# Designing a minibinder for a Deferribacter DUF721 protein

The binder covers two mostly helical regions of its target, a DUF721 domain-containing protein from Deferribacter. One lies near the N-terminus; the other, toward the C-terminus, mixes aromatic and aliphatic side chains with charged ones.

Target sequence: MKRVSDILESAFSKSVYNTLAISKSWKCVVGDFIASSTIPTMIKNKVLYIGVSDHILKNELYYMKDEIIEKLKVKGFDVDDVKFFLSYNIPVDKVRKVSREISDKEREVVDRYSKIIKDEGLREKFRNAMLGFFSRYSLADFINDNLDIE

The starting binder has 71 residues and three helices: DDDLEKALKILKKFIKIAKKHTNSEYLKPMSKEFSKILKAFEKYKNKKDKKEYIKILAIWLDFFTDFIKRN

Here is the predicted structure of the unmutated complex.
Amino acid sequence: MKRVSDILESAFSKSVYNTLAISKSWKCVVGDFIASSTIPTMIKNKVLYIGVSDHILKNELYYMKDEIIEKLKVKGFDVDDVKFFLSYNIPVDKVRKVSREISDKEREVVDRYSKIIKDEGLREKFRNAMLGFFSRYSLADFINDNLDIE
Amino acid sequence: DDDLEKALKILKKFIKIAKKHTNSEYLKPMSKEFSKILKAFEKYKNKKDKKEYIKILAIWLDFFTDFIKRN
């Protein structure tokens, strides 16, 4: 007997949930300098995969593997191993707080679209997602993709 | 017709734009998770079990917020 709720629960893996939780604590686990050049990407079979933007840092982190695993376990994460891979696509600007200032127009768009959602808890999370988007991309970026003119 | 369907359409657009401006090797696994959630959402919407997909969408929104701030 397969219900839609069973399908949805299986579609959102423990791997994604655990990766999100680790990402929120990552700076506390490895410190600001390492966190600015790394990103936890996924957990598979209790192995945490970490993207690293700097070849030299990747080699150094390999020798810190056991320390990182122990810190993760102290924080309650069920991780048996970590693996590092080079990724030159990791954002390198990780020591900044916010990328860009959100304009009054962009805030108006956020408010207008957030009102579509009637569930208060979900509305707040949707609002935060849109504010996050506009901290990286402009309203022009959003409108231009909407206006697929040909 | 549901407010959650409209919100999902807007969110798909945010993901599309973010993917255009992000050259990340780890994006493929994240794109797979997004695709799974979108497929579940389409089936879920038709069966009107709103509680469960609100939970999943809320978790996904937290994940997207964290992802966009990092990329």

All structures and effects on binding here are computed, so treat them as plausible estimates rather than measurements. Each candidate is made from, and compared with, the parent, meaning the best design so far. Substitutions are always in the binder and carry forward only where stated.

## Contacts across the three helices

Is L4→M + E33→K harmful or helpful to the complex? L4 grazes target L122, and E33 rests against target V16.

Result: Harmful, in the prediction. No reliable binding arrangement emerges. The charge reversal may contribute, but it is not tested alone.

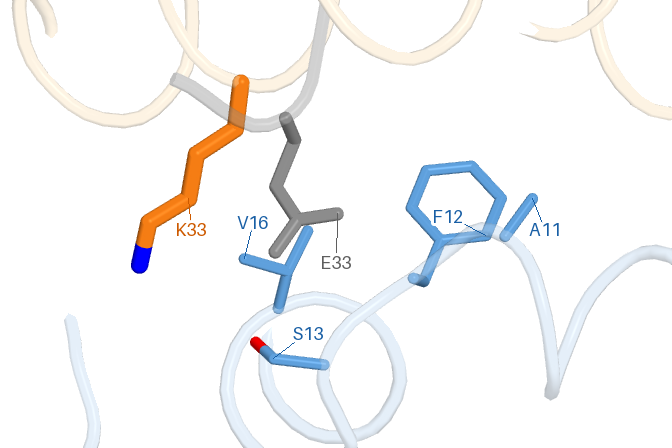
E33→K beside target F12, S13 and V16, with the old side chain gray, the new one orange and target residues blue. Dashes in these pictures mark polar contacts in a single prediction; only those that persist from model to model count as bonds in the text.

Does D3→L + L4→F + I59→V sacrifice binding strength? D3 contacts target I116 and I117 and hydrogen-bonds to the target backbone at K118. L4 grazes target L122, while I59 meets target F12.

Result: Yes, predicted strength is sacrificed. The binder's placement becomes uncertain, perhaps partly because leucine cannot make aspartate's hydrogen bond.

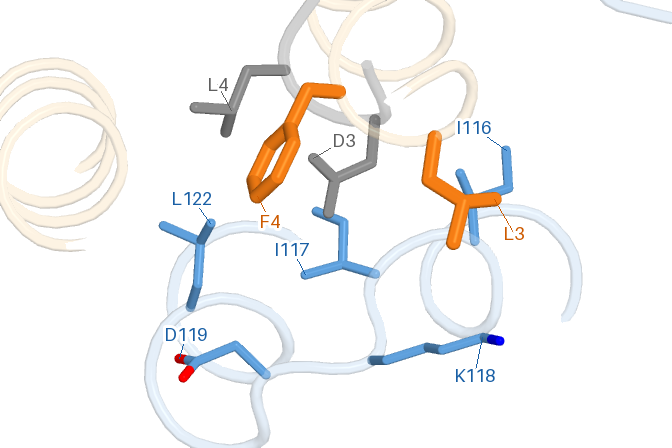
D3→L + L4→F near target I116, I117, K118 and L122.

Does N23→S render the binder less effective? N23, in a loop, lightly touches target N89.

Result: Yes, it is predicted to be less effective. No dependable complex forms, which so marginal a contact does not explain.

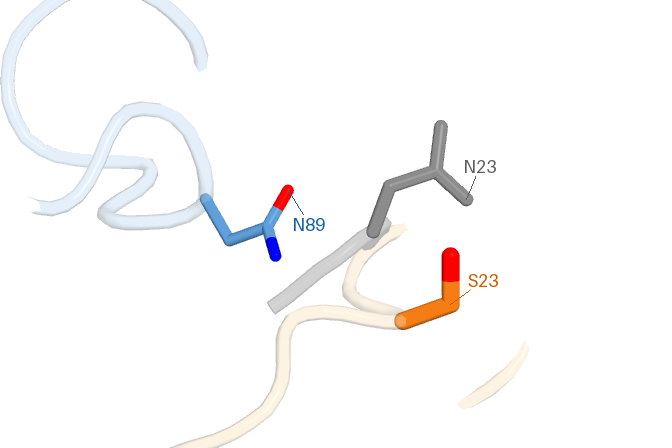
N23→S near target N89.

How does F14→D + I17→R + Y44→A affect binding strength? F14 contacts target M130, F133 and F142; I17 meets target F133, D141, F142 and D145; Y44 touches target V4.

Result: Predicted strength decreases sharply. The binding geometry is unresolved. Pressing charges against an aromatic patch is a likely cost.

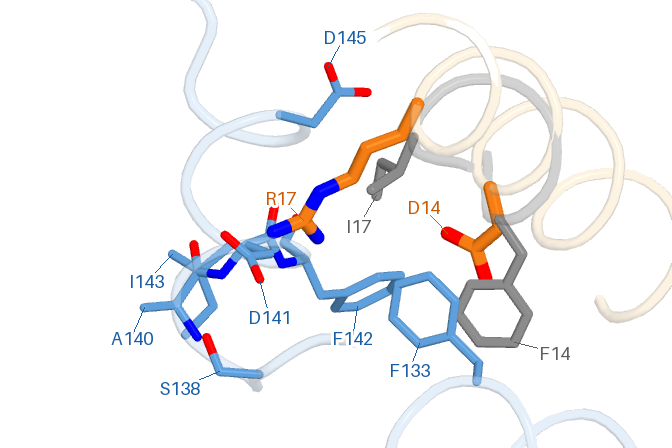
F14→D + I17→R overlaid on the parent's pose, near target F133, D141, F142 and D145.

Does I56→L + F64→L help or harm the complex? I56 lies against target L8, and F64 skims target A129.

Result: It harms the modelled complex. Placement is unreliable, and the contacts offer no clear reason, since both positions stay hydrophobic.

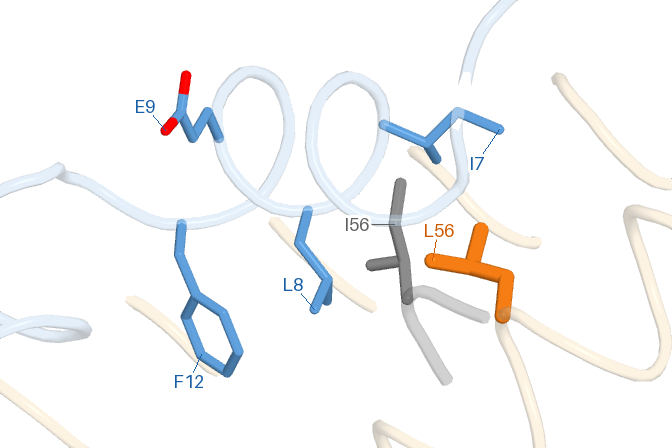
I56→L near target L8 and F12.

## Helix 3 and the loop after helix 1

Does A58→M sacrifice binding strength? A58 touches target K125.

Result: No, predicted strength improves greatly, and this candidate becomes the parent. M58 reaches target G121 and L122 as well as K125. Its long, flexible side chain probably fills space that alanine leaves empty. Elsewhere, binder F41 gains target L8, while binder Y44 loses target V4 and binder I68 loses its backbone hydrogen bond to target R136.

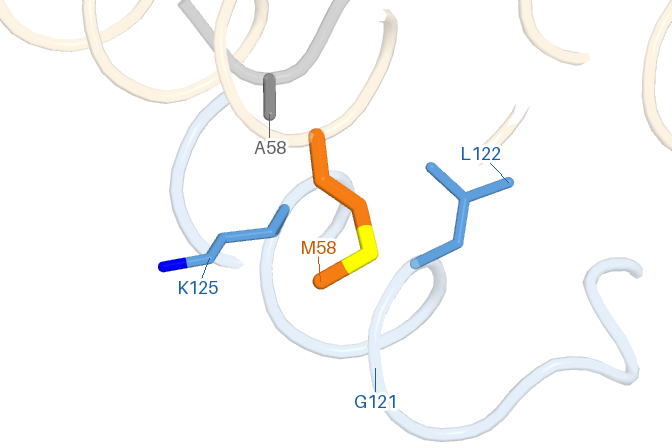
A58→M beside target G121, L122 and K125.

Does D62→S make the binder less effective? D62 forms a salt bridge with target K125.

Result: Yes, far less effective in the prediction. No convincing complex remains. Serine is short and neutral, so the lost charge pairing is the likely cause.

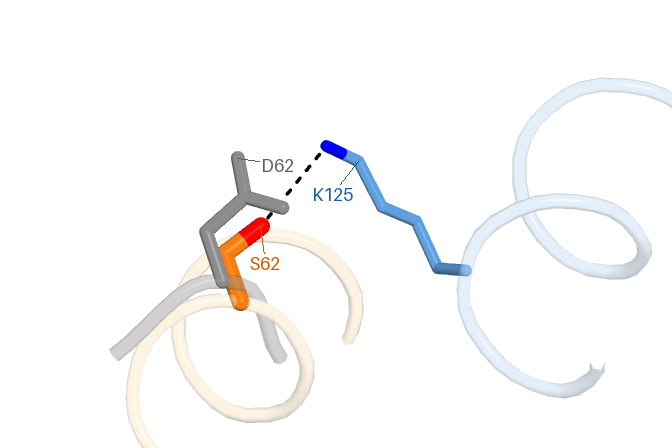
D62→S beside target K125.

What is the impact of N23→G on binding strength? N23 has only a glancing contact with target N89.

Result: Predicted strength is essentially unaffected, and the parent stays. G23 makes no lasting contact, and a salt bridge from binder D66 to target K24 disappears. Asparagine seems dispensable, leaving serine's poorer showing unexplained.

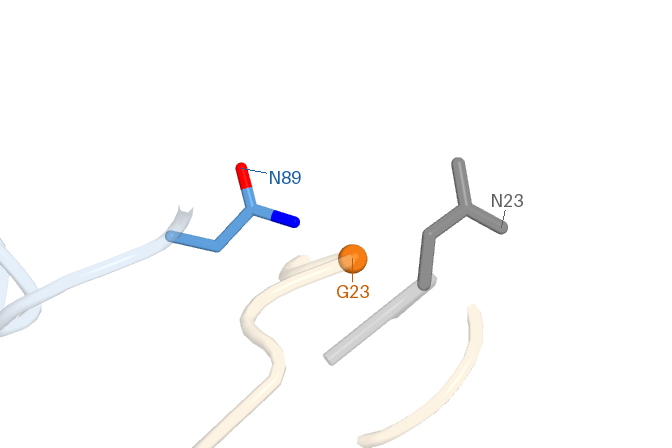
N23→G near target N89.

Is L57→M + F63→A + I68→K harmful or helpful? L57 contacts target L122; F63 meets target F12, Y17 and L20; I68 meets target G132, F133 and Y137.

Result: Very harmful, as modelled. The binder finds no clear placement. Shrinking one hydrophobic side chain and charging another plausibly weakens packing on both target regions.

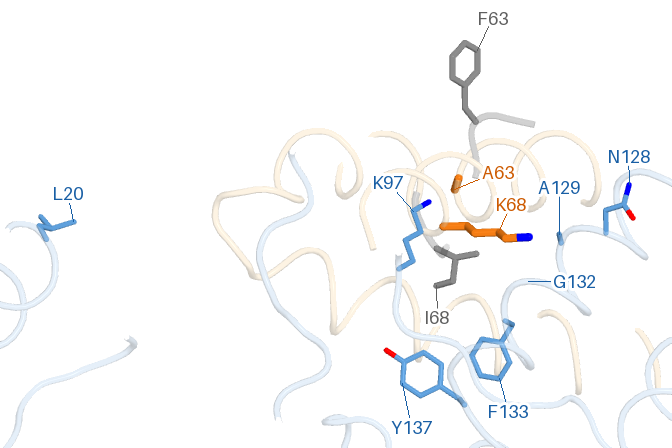
F63→A + I68→K near target L20, G132, F133 and Y137.

## The face around target F126 and F133

Does F14→L + A18→H + R70→N cost binding strength? F14 sits against target M130, F133 and F142, A18 touches target Y137, and R70 brushes target S23 and I39.

Result: No, computed strength improves, and all three substitutions carry forward. L14 keeps phenylalanine's partners, H18 adds a hydrogen bond to target Y137, and N70 grazes target K97 and R136. Binder I68 regains its backbone bond to target R136. Histidine's polar ring may suit the tyrosine, though its contribution is not isolated.

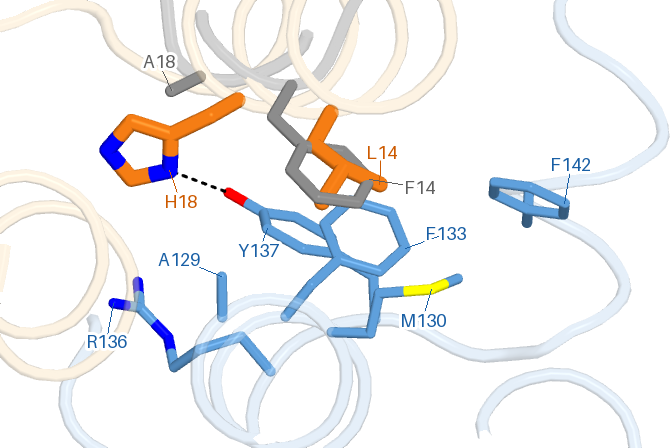
F14→L + A18→H beside target M130, F133, Y137 and F142.

Does A7→D render the binder less effective? A7 nestles against target I117 and F126.

Result: Yes, it is expected to be much less effective. The complex becomes uncertain, probably because this hydrophobic spot accommodates a carboxylate poorly.

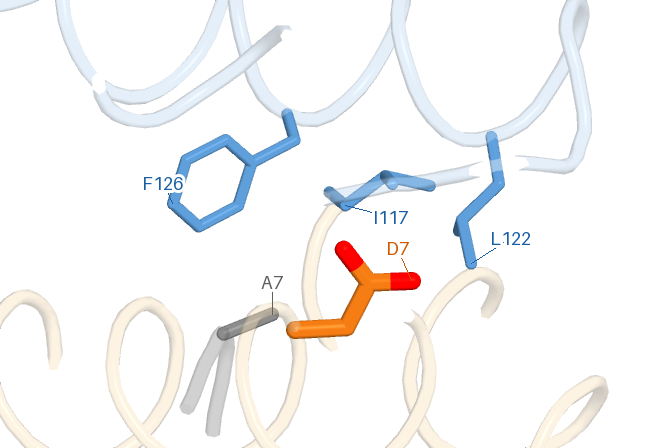
A7→D overlaid on the parent's pose, near target I117, L122 and F126.

What does L57→K + L61→E + I68→R do to binding strength? L57 contacts target L122, and L61 target K125. I68 meets target F133 while its backbone bonds to target R136.

Result: Predicted strength falls steeply. No trustworthy arrangement appears. Charging the hydrophobic face of helix 3 probably makes it costly to bury.

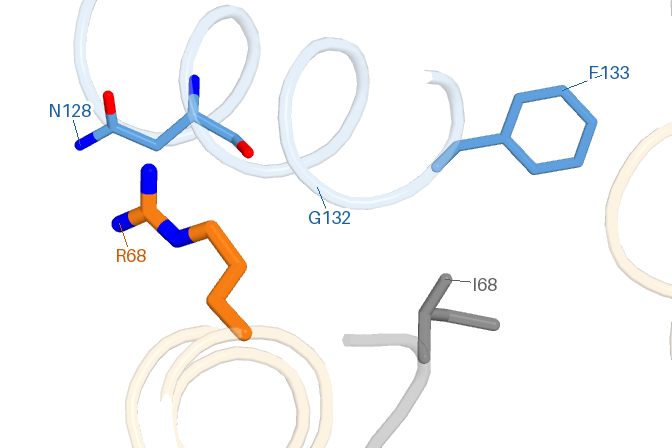
I68→R overlaid on the parent's pose, near target N128, G132 and F133.

## The target's N-terminal patch

Is I56→K + F63→L harmful or helpful to the complex? I56 touches target S5 and L8, and F63 rests on target L20.

Result: Helpful, by prediction, and both substitutions join the parent. The binder shifts, with K56 against target L8 and F12 and L63 against target Y17 and L20. Binder Y26 gains a hydrogen bond to the backbone of target P40. Lysine's hydrocarbon stem can pack against nonpolar groups, and the benefit may come from the overall reseating.

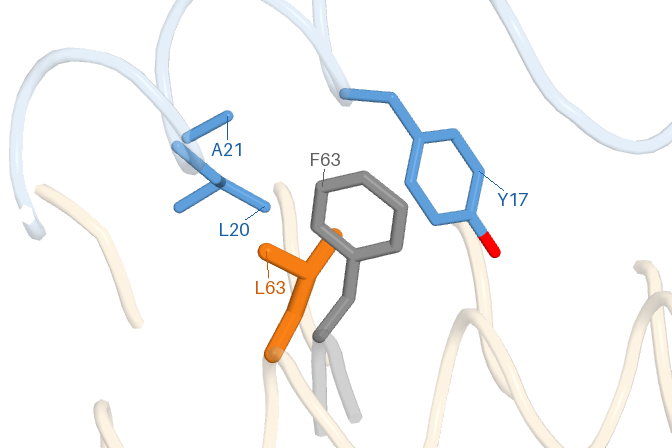
F63→L beside target Y17, L20 and A21.

Does I37→Y + D66→L sacrifice binding strength? I37 contacts target F12, and D66 target K24.

Result: Yes, modelled strength is lost. Y37 reaches target L8 and F12, and L66 meets target Y17 and L20. However, the binder shifts and its Y26 loses the bond to target P40, which may outweigh the added packing.

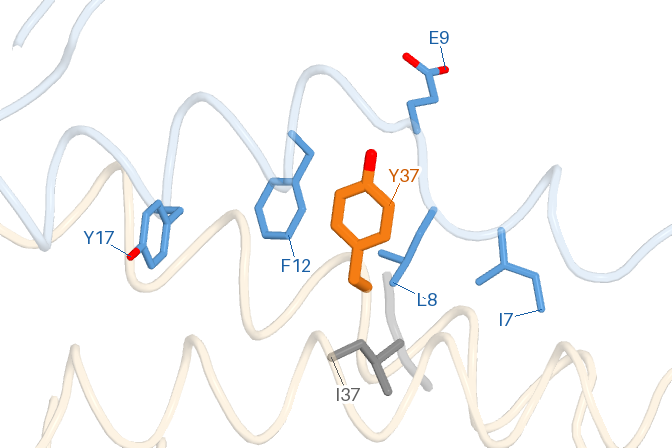
I37→Y near target L8, F12 and Y17.

## The center and rim of the interface

Does D3→S + E33→M + L61→G leave the binder less effective? D3 contacts target I116 through K118, and E33 target F12 and V16; they hydrogen-bond to the target backbone at K118 and S13, respectively. L61 meets target K125 and F126.

Result: Yes, far less effective, as computed. In a shifted complex, S3 only skims its neighbors, M33 retains just target V16, and G61 has no stable contact. Lost hydrogen bonds, lost packing and glycine's weak helix preference could all contribute.

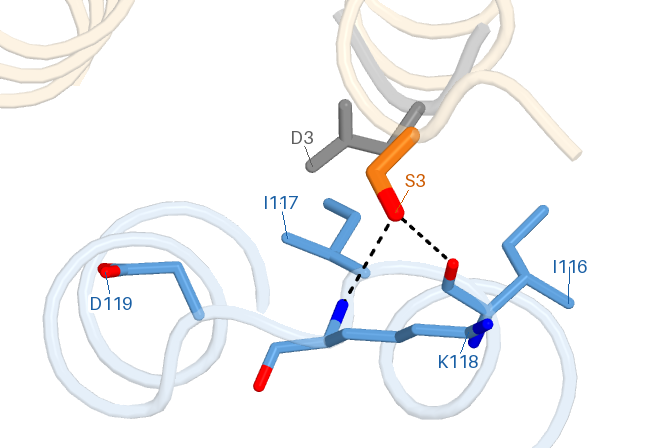
D3→S near target I116, I117 and K118.

How does I17→T + L61→I change binding strength? I17 lies against target F133, Y137 and D145, and L61 against target K125 and F126.

Result: Predicted strength decreases greatly. T17 gains a hydrogen bond to target N146 but loses target Y137, while I61 loses target F126. The new bond apparently cannot replace packing against these rings.

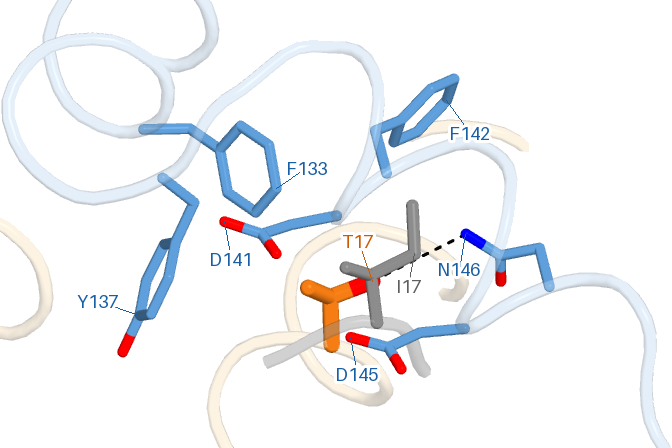
I17→T near target F133, Y137, D145 and N146.

Is I54→V + I59→T + L63→Y harmful or helpful? I54 contacts target D119 and L122, I59 grazes target Y17, and L63 meets target Y17 and L20.

Result: Neither; the prediction is roughly neutral, and the parent stays. V54 keeps target L122, Y63 keeps leucine's partners, and T59 makes no persistent contact. The important packing appears to survive.

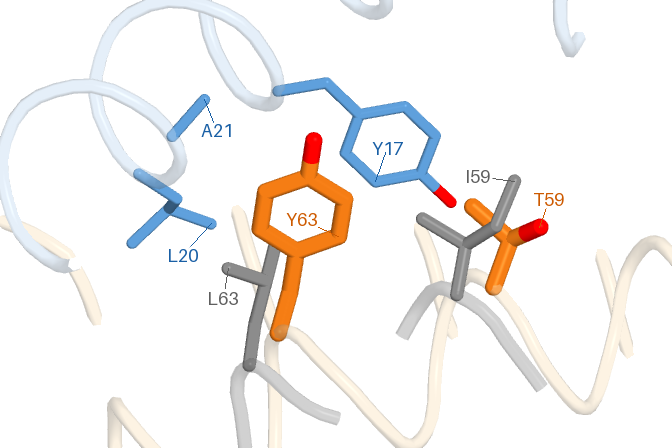
I59→T + L63→Y near target Y17, L20 and A21.

Does K16→R + F67→V sacrifice binding strength? Neither original residue consistently touches the target.

Result: No, predicted strength is about preserved, and the parent stays. R16 forms a salt bridge with target D145 and touches target L147, while V67 meets target L20. These added contacts seem to bring little net benefit.

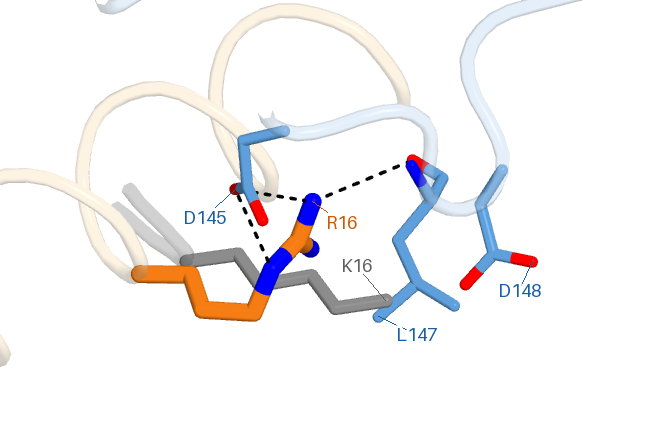
K16→R beside target D145, L147 and D148.

## What this target wants from a binder

The best design carries F14→L + A18→H + I56→K + A58→M + F63→L + R70→N and is predicted to bind far better than the start.

Its sequence: DDDLEKALKILKKLIKIHKKHTNSEYLKPMSKEFSKILKAFEKYKNKKDKKEYIKKLMIWLDLFTDFIKNN

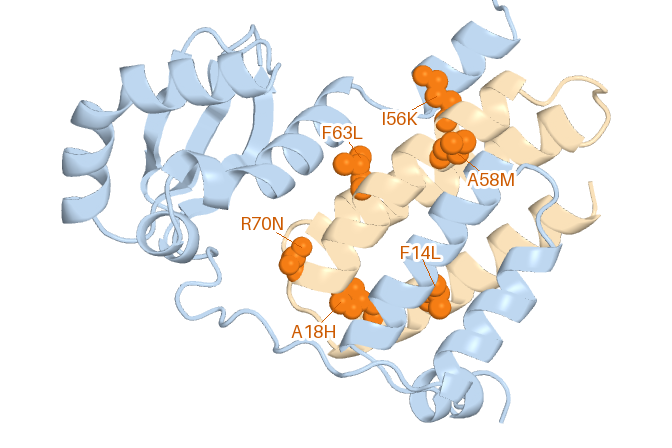
The final complex, with the target pale blue, the binder pale orange and side chains changed from the start as orange spheres.

The predictions favor a hydrophobic face on binder helices 1 and 3: alanine at 7 and larger nonpolar residues at 14, 17, 57, 61 and 68, covering target L122, F126, F133 and F142. The clearest evidence, from single substitutions, supports methionine at 58 and aspartate at 62, both against target K125, and warns against aspartate at 7.

With less certainty, because they change in groups, the predictions favor histidine at 18 beside target Y137, hydrogen-bond acceptors at 3 and 33 that reach the target backbone, and lysine at 56 with leucine or tyrosine at 63 on the N-terminal patch. They disfavor charging the hydrophobic face, stripping its side chains, or giving up the salt bridge to target K125. Extra contacts alone do not ensure stronger predicted binding.